# Mutating a nanobody against Toxin Y4kP

The target was Toxin Y4kP from Hyphomicrobiales.

Target sequence: MSRKRIRWTKRALRRLDEIGAHIEKDNPEAAARVIARIVTAAEHLAEQPAMGRIGRIKATRELVLVDIPYIVPYRINGDTVEIVTVMHAAQRWPQTL

Starting nanobody, numbered sequentially along the chain: QVQLVETGGGLVQPGGSLRLSCTASGYTINVRSMNWVRQAPGKGLEWLSGIIVAVGYTYYVDSVKGRFTISRDNAKNTLYLQMNSLQPDDTAVYFCARGVFTDDGLEFDYWGQGTQVTVSS

Structure prediction before any mutation:
């Protein structure tokens, strides 16, 4: 089976920009690292689309990042993995980083 | 302090090609979108192309699709514009600009000094 194609929705792209802008205010280097980490994690879904847990919304899955407080909801649509958004997972992580 | 510096402009004959570079300092380009905008003599600013650097998605105005290609090298913190099949009406000062998404669309917060491209027989 060939790898799936990753497609970032407009909502997901806007969330990346918002996350980057927020962190950049205090730490530009950290902003770059967090954005790169989120994108790299999502790219793994091309080869392992089922690695995320079953999502809260029907027909979605969630990729939970263990090292930073973010969750990436996605859906598998044929040969494409659609990244629906990026959410902060504050309830699952320490309040400080 | 964010700085953007464009290079690669010059004089070229119709049908020729040029590659513009934009090197960023003071931030890492994968955080925001990066864009090319030009200003022809006596005219306003015209957005040409943009890239959402983190994911590599590219966008173009219809008039340059197929002729211009935006790309980047994250290790060099540098944005590129490959321009092929240049015509005299491509003559302009070309700027790179850092973009942010707002509710009103894409806005630009930092601009380079610009580099002149002249297409002439």

All structures and binding effects here were computed, not measured.

## CDR1 and the target's alanines

The first design combined N30H and Y59I, and relative to the starting nanobody it was predicted to bind worse. Binder N30 had rested against target A32 and hydrogen-bonded to its backbone, while Y59 had only grazed target L13. The mutant could not be placed reliably, so neither mutation could be singled out. The start remained the reference, meaning the best design so far.

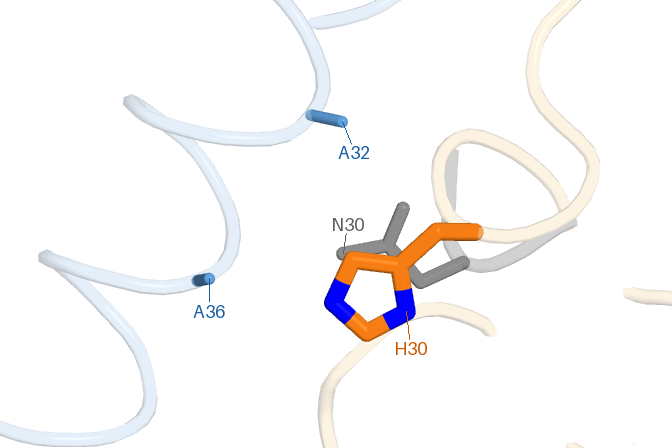
N30H beside target A32 and A36, with the old side chain in gray, the new one in orange and target residues in blue. Here and below, any dashes link polar atoms that lie close in one sampled model; a bond that most other predictions lack is treated as absent in the text.

In the computational screen, N30I was predicted to strengthen binding. Isoleucine gave up the hydrogen bond but lay against both A32 and A36 of the target. These alanines sit one helical turn apart, and covering their methyl groups with a hydrophobic side chain probably outweighed the lost polar contact. This design became the reference.

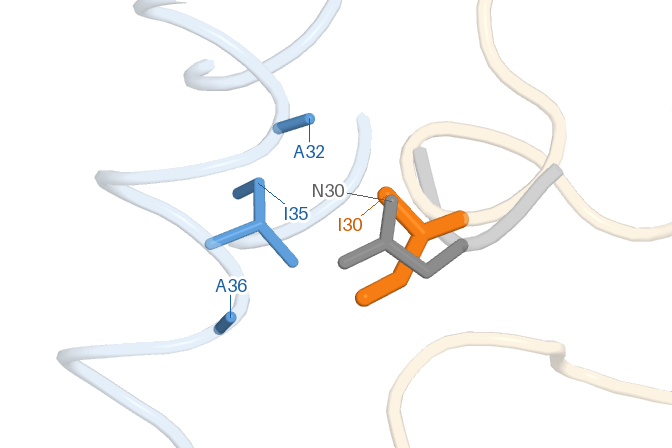
N30I with target A32, I35 and A36.

## Packing contacts in CDR1 and CDR2

According to the structural model, Y57L greatly decreased binding. In CDR2, Y57 had packed against target W8 and L13 and hydrogen-bonded to the W8 backbone. No dependable pose emerged with leucine, which suggested that hydrophobicity alone could not replace the tyrosine. Y57 stayed.

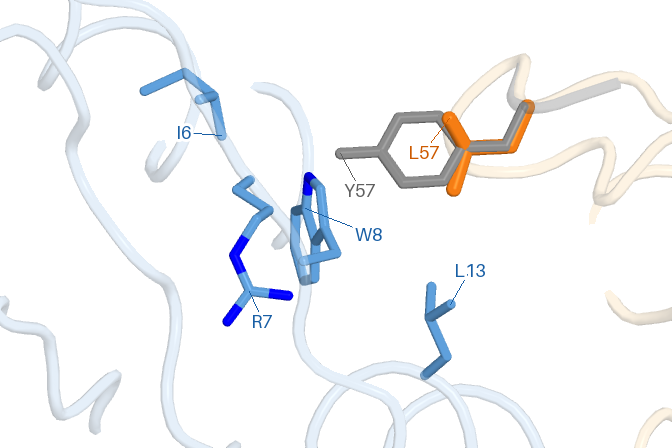
Y57L with target I6, R7, W8 and L13.

Relative to the reference, V31G with A54W was expected to bind far worse. Binder V31 had sat against target G20 and A31, and A54 had lightly touched target I35 and V39. Glycine removes a packing group and loosens the backbone, whereas tryptophan adds considerable bulk. Either could have hurt, but the pose was too uncertain to tell, and both were dropped.

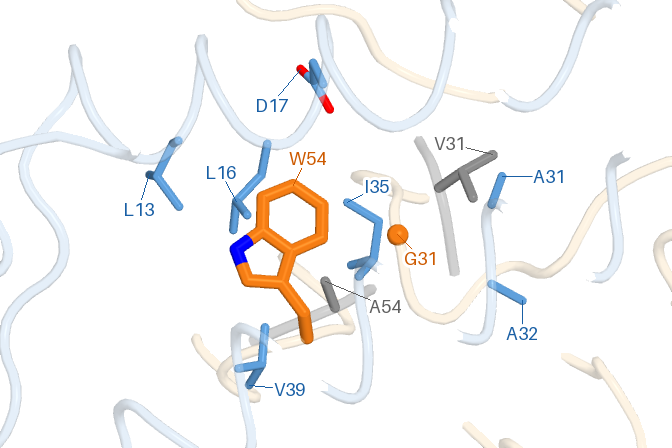
V31G and A54W among target L13, L16, D17, A31, A32, I35 and V39.

The pairing of V31H and V55Y was predicted to weaken binding sharply. Binder V55 had nestled among target W8, L13 and V39, while V31 had faced the small target residues G20 and A31. Rings may have been too large for one or both sites, although there was no trustworthy pose to confirm it. Both valines were retained.

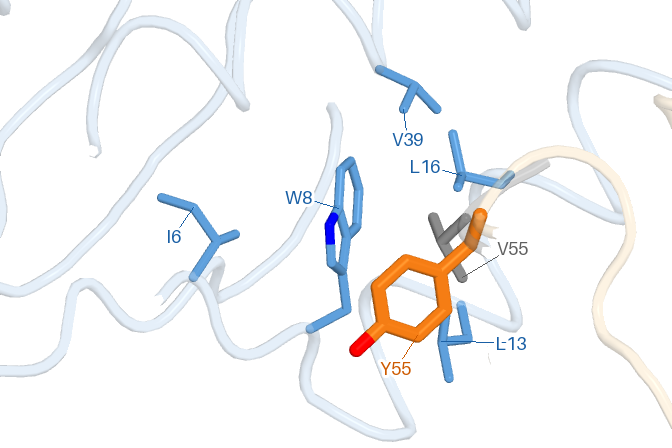
V55Y, laid onto the earlier design's pose, with target I6, W8, L13, L16 and V39.

## Salt bridges and the target's strand

In the model, Y27F with R32K left binding about the same. Binder position 27 skimmed target E24 with either ring. R32 had formed salt bridges with target D17 and E24 and leaned on target A21, whereas lysine only brushed all three. Binder V31 meanwhile gained packing against target I35, which may have offset the loss, as may lysine's positive charge. Neither mutation was carried forward.

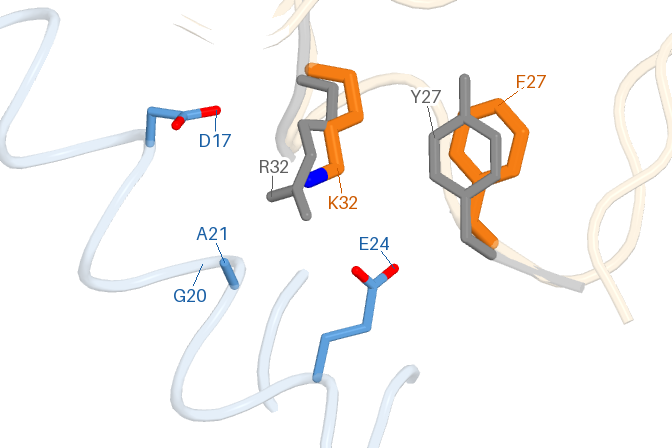
R32K and Y27F with target D17, G20, A21 and E24.

Compared with the reference, Y57I was predicted to bind worse. Isoleucine still reached target L13 but lost both the packing and the backbone hydrogen bond at W8, on the target's strand. Together with Y57L, this pointed to a need for tyrosine's reach, flat ring or hydroxyl group. The reference was unchanged.

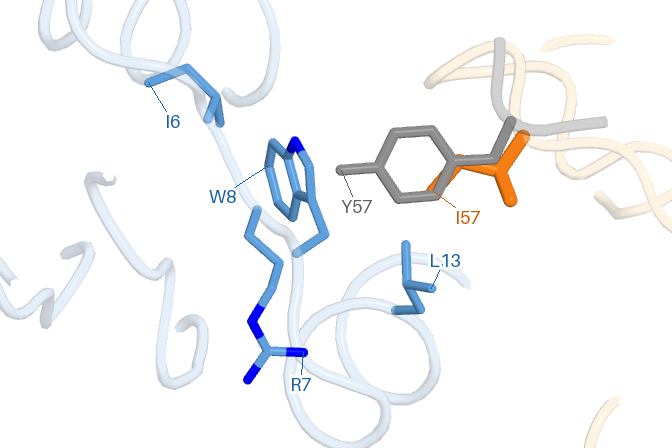
Y57I with target I6, R7, W8 and L13.

## Around target A32

The screen predicted that T28N with L106I strengthened binding. Binder residue 28 lay against target A32 both before and after, and residue 106 in CDR3 had no persistent target contact in either form. The contacts therefore did not explain the gain, and neither mutation was tested alone. Both entered the reference alongside N30I.

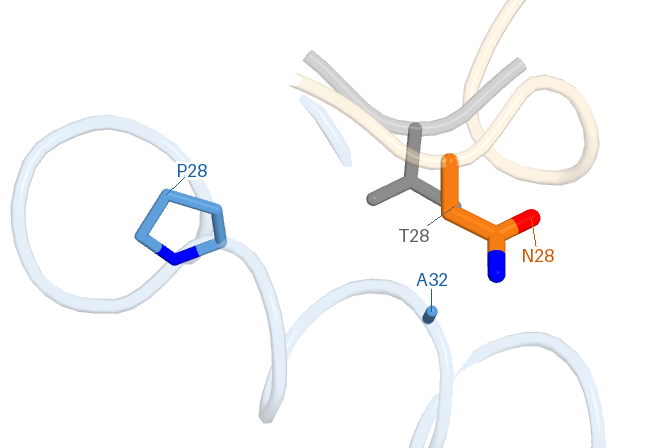
T28N with target P28 and A32.

According to the model, the reversion I30N decreased binding. Isoleucine's packing on target A32 and A36 gave way to glancing contacts with target I35 and A36, and asparagine's original hydrogen bond did not return. The preference for isoleucine had now appeared in both directions and in two backgrounds, and I30 was kept.

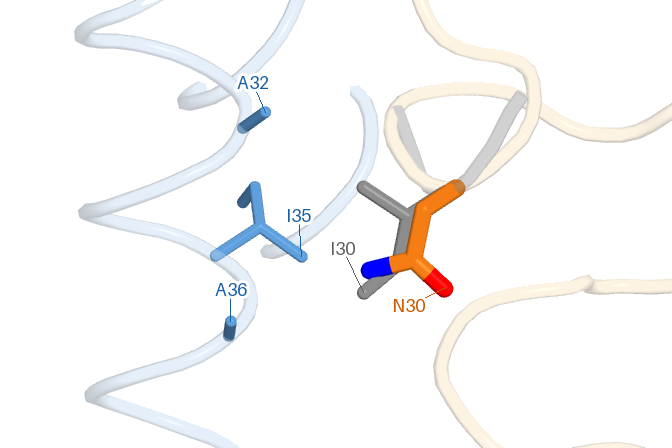
I30N with target A32, I35 and A36.

## The CDR2 tip

Against the reference, V55T with D103P was expected to bind far worse. Threonine kept valine's contacts with target W8 and L13 but lost target V39, while binder Y57 gained a hydrogen bond to the backbone of target I6. Position 103 made no lasting contact before or after. Threonine has nearly valine's shape, so a hydroxyl in a greasy patch was a plausible cause, but proline could also have distorted CDR3. Both were discarded.

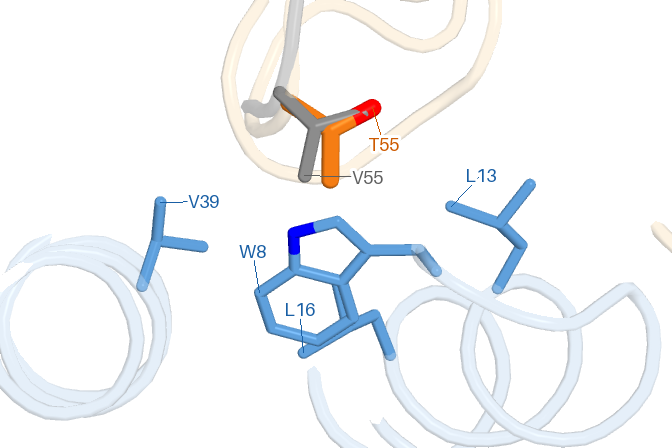
V55T with target W8, L13, L16 and V39.

In the screen, R32L with A54W was predicted to weaken binding greatly. Leucine removed the charge that had paired binder R32 with target D17 and E24, and tryptophan replaced an alanine that had just reached target I35 and V39. The model could not settle on a pose or separate the two effects, and the design was set aside.

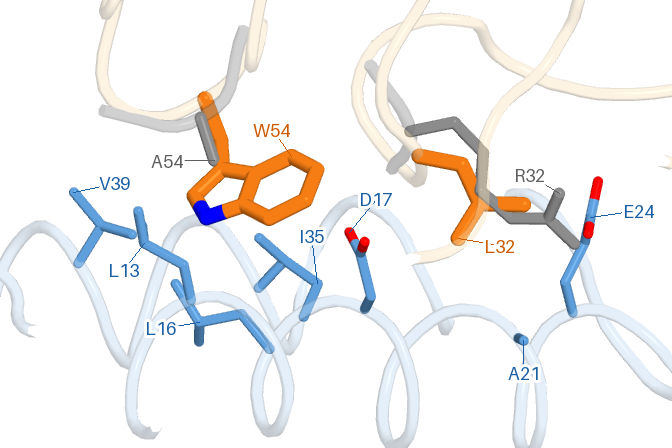
A54W and R32L with target L13, L16, D17, A21, E24, I35 and V39.

By the model's estimate, A54W alone also decreased binding by a wide margin. Where alanine had made only faint contact, tryptophan pressed against target L13, L16, D17, I35 and V39, yet binder I30 lost its hold on target A36. The large ring may have propped the nanobody out of its preferred seating, so that more local contact meant a poorer fit overall. It could have accounted for the losses in both earlier designs containing it, leaving the separate effects of V31G and R32L unknown. A54 stayed.

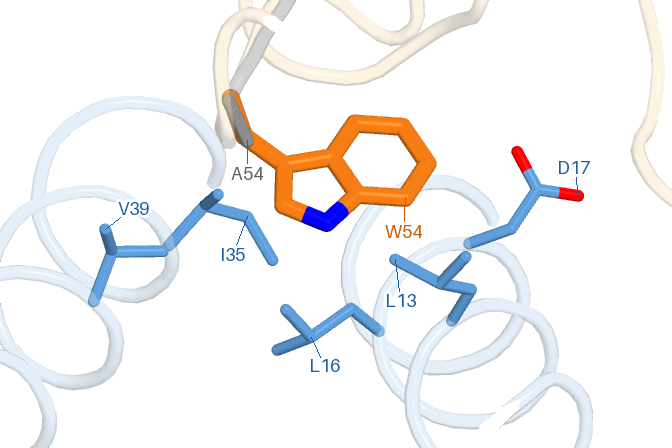
A54W with target L13, L16, D17, I35 and V39.

## CDR3 and target R14 and D17

Relative to the reference, G105R was predicted to bind better. Glycine had made no stable contact, whereas arginine formed a salt bridge with target D17. It also came close to the like-charged target R14, and binder V55 lost its packing on target L13. The new ion pair apparently outweighed those costs, and G105R joined the reference.

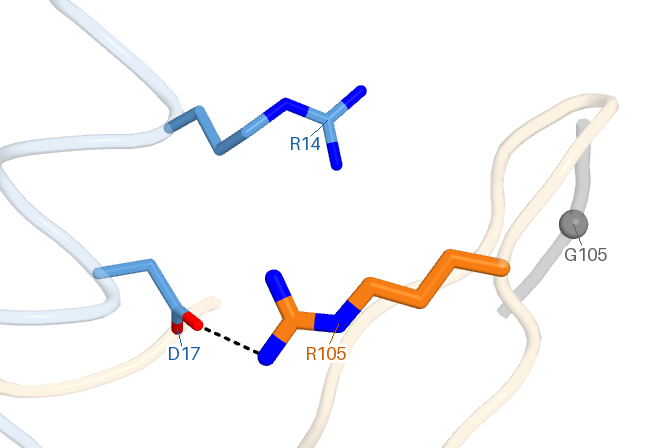
G105R with target R14 and D17, the old binder laid onto the new pose.

A54P with D104S was computed to weaken binding. Proline made firmer contact with target I35, but serine lost the salt bridge from binder D104 to target R14. Binder R105 also lost its bridge to target D17, along with its proximity to R14. D104 and R105 may have worked as a pair, matching opposite charges on the target helix, though an effect of proline could not be excluded. Neither mutation was adopted.

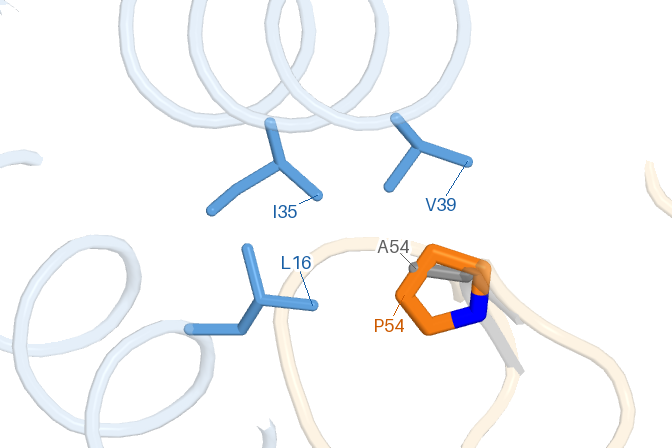
A54P with target L16, I35 and V39.

## The hydrophobic patch around target V39

According to the structural model, A54Y decreased binding severely. Unlike the small alanine, tyrosine packed against target L16, D17, I35 and V39 and hydrogen-bonded to target D17 and the L13 backbone. Elsewhere, binder I30, V31 and Y57 lost their packing on target A36, G20 and L13, respectively. As with tryptophan, a large ring seemed to gain contacts at its neighbors' expense, and alanine was retained.

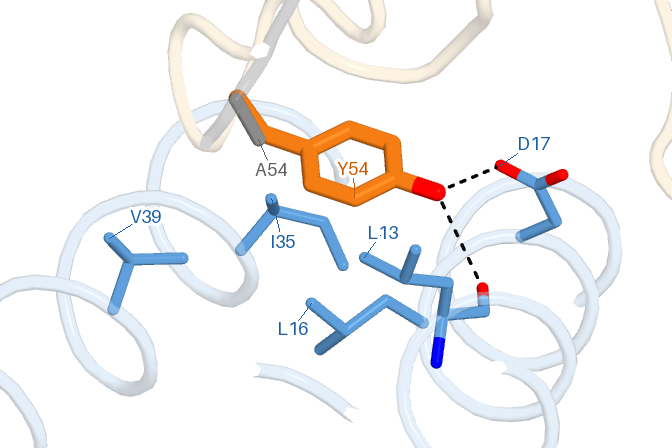
A54Y with target L13, L16, D17, I35 and V39.

Compared with the reference, V55E was predicted to bind far worse. Valine had rested on target W8 and V39, and the glutamate mutant had no reliable pose. Burying a carboxylate among nonpolar side chains costs it its water without supplying a partner, which was the likely problem. The mutation was dropped.

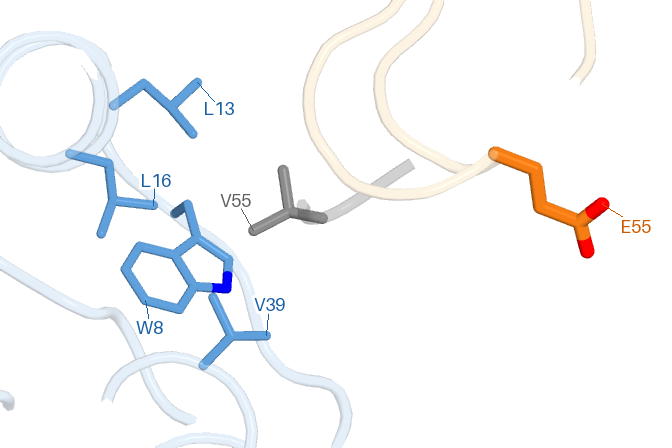
V55E, laid onto the earlier design's pose, with target W8, L13, L16 and V39.

## The whole interface

The best design carried T28N, N30I, G105R and L106I. It was predicted to bind far better than the start, and its interface was modelled with confidence.

Final sequence: QVQLVETGGGLVQPGGSLRLSCTASGYNIIVRSMNWVRQAPGKGLEWLSGIIVAVGYTYYVDSVKGRFTISRDNAKNTLYLQMNSLQPDDTAVYFCARGVFTDDRIEFDYWGQGTQVTVSS

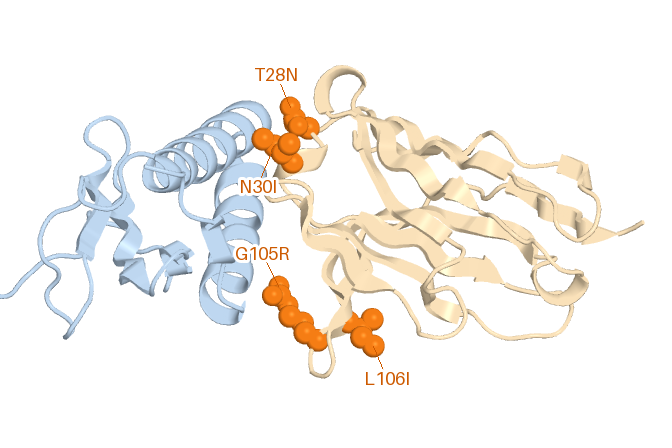
The final complex, with the target in pale blue, the binder in pale orange and the side chains that differ from the start as orange spheres.

In CDR1, the predictions favored compact hydrophobic side chains against the target's small helical residues: isoleucine at 30 over target A32 and A36, with valine retained at 31 against target G20, A31 and A32. In CDR2, they favored a small residue at 54, valine at 55 against target W8 and V39, and tyrosine at 57 for both packing and a hydrogen bond to the target's W8 backbone. Binder I52, never mutated, also covered target L13.

Around that core, the favored design matched charges: binder R32 and R105 with target D17, binder R98 with target E24, and binder D104 with target R14. Of these, only position 105 was tested alone. N28 and I106 helped as a pair, for reasons the contacts did not reveal.

The predictions argued against large aromatics at 54, aliphatic replacements at 57 and a negative charge at 55, and less conclusively against other changes to V31 or V55. They also cautioned against judging a mutation by its own new contacts without checking what the rest of the interface lost.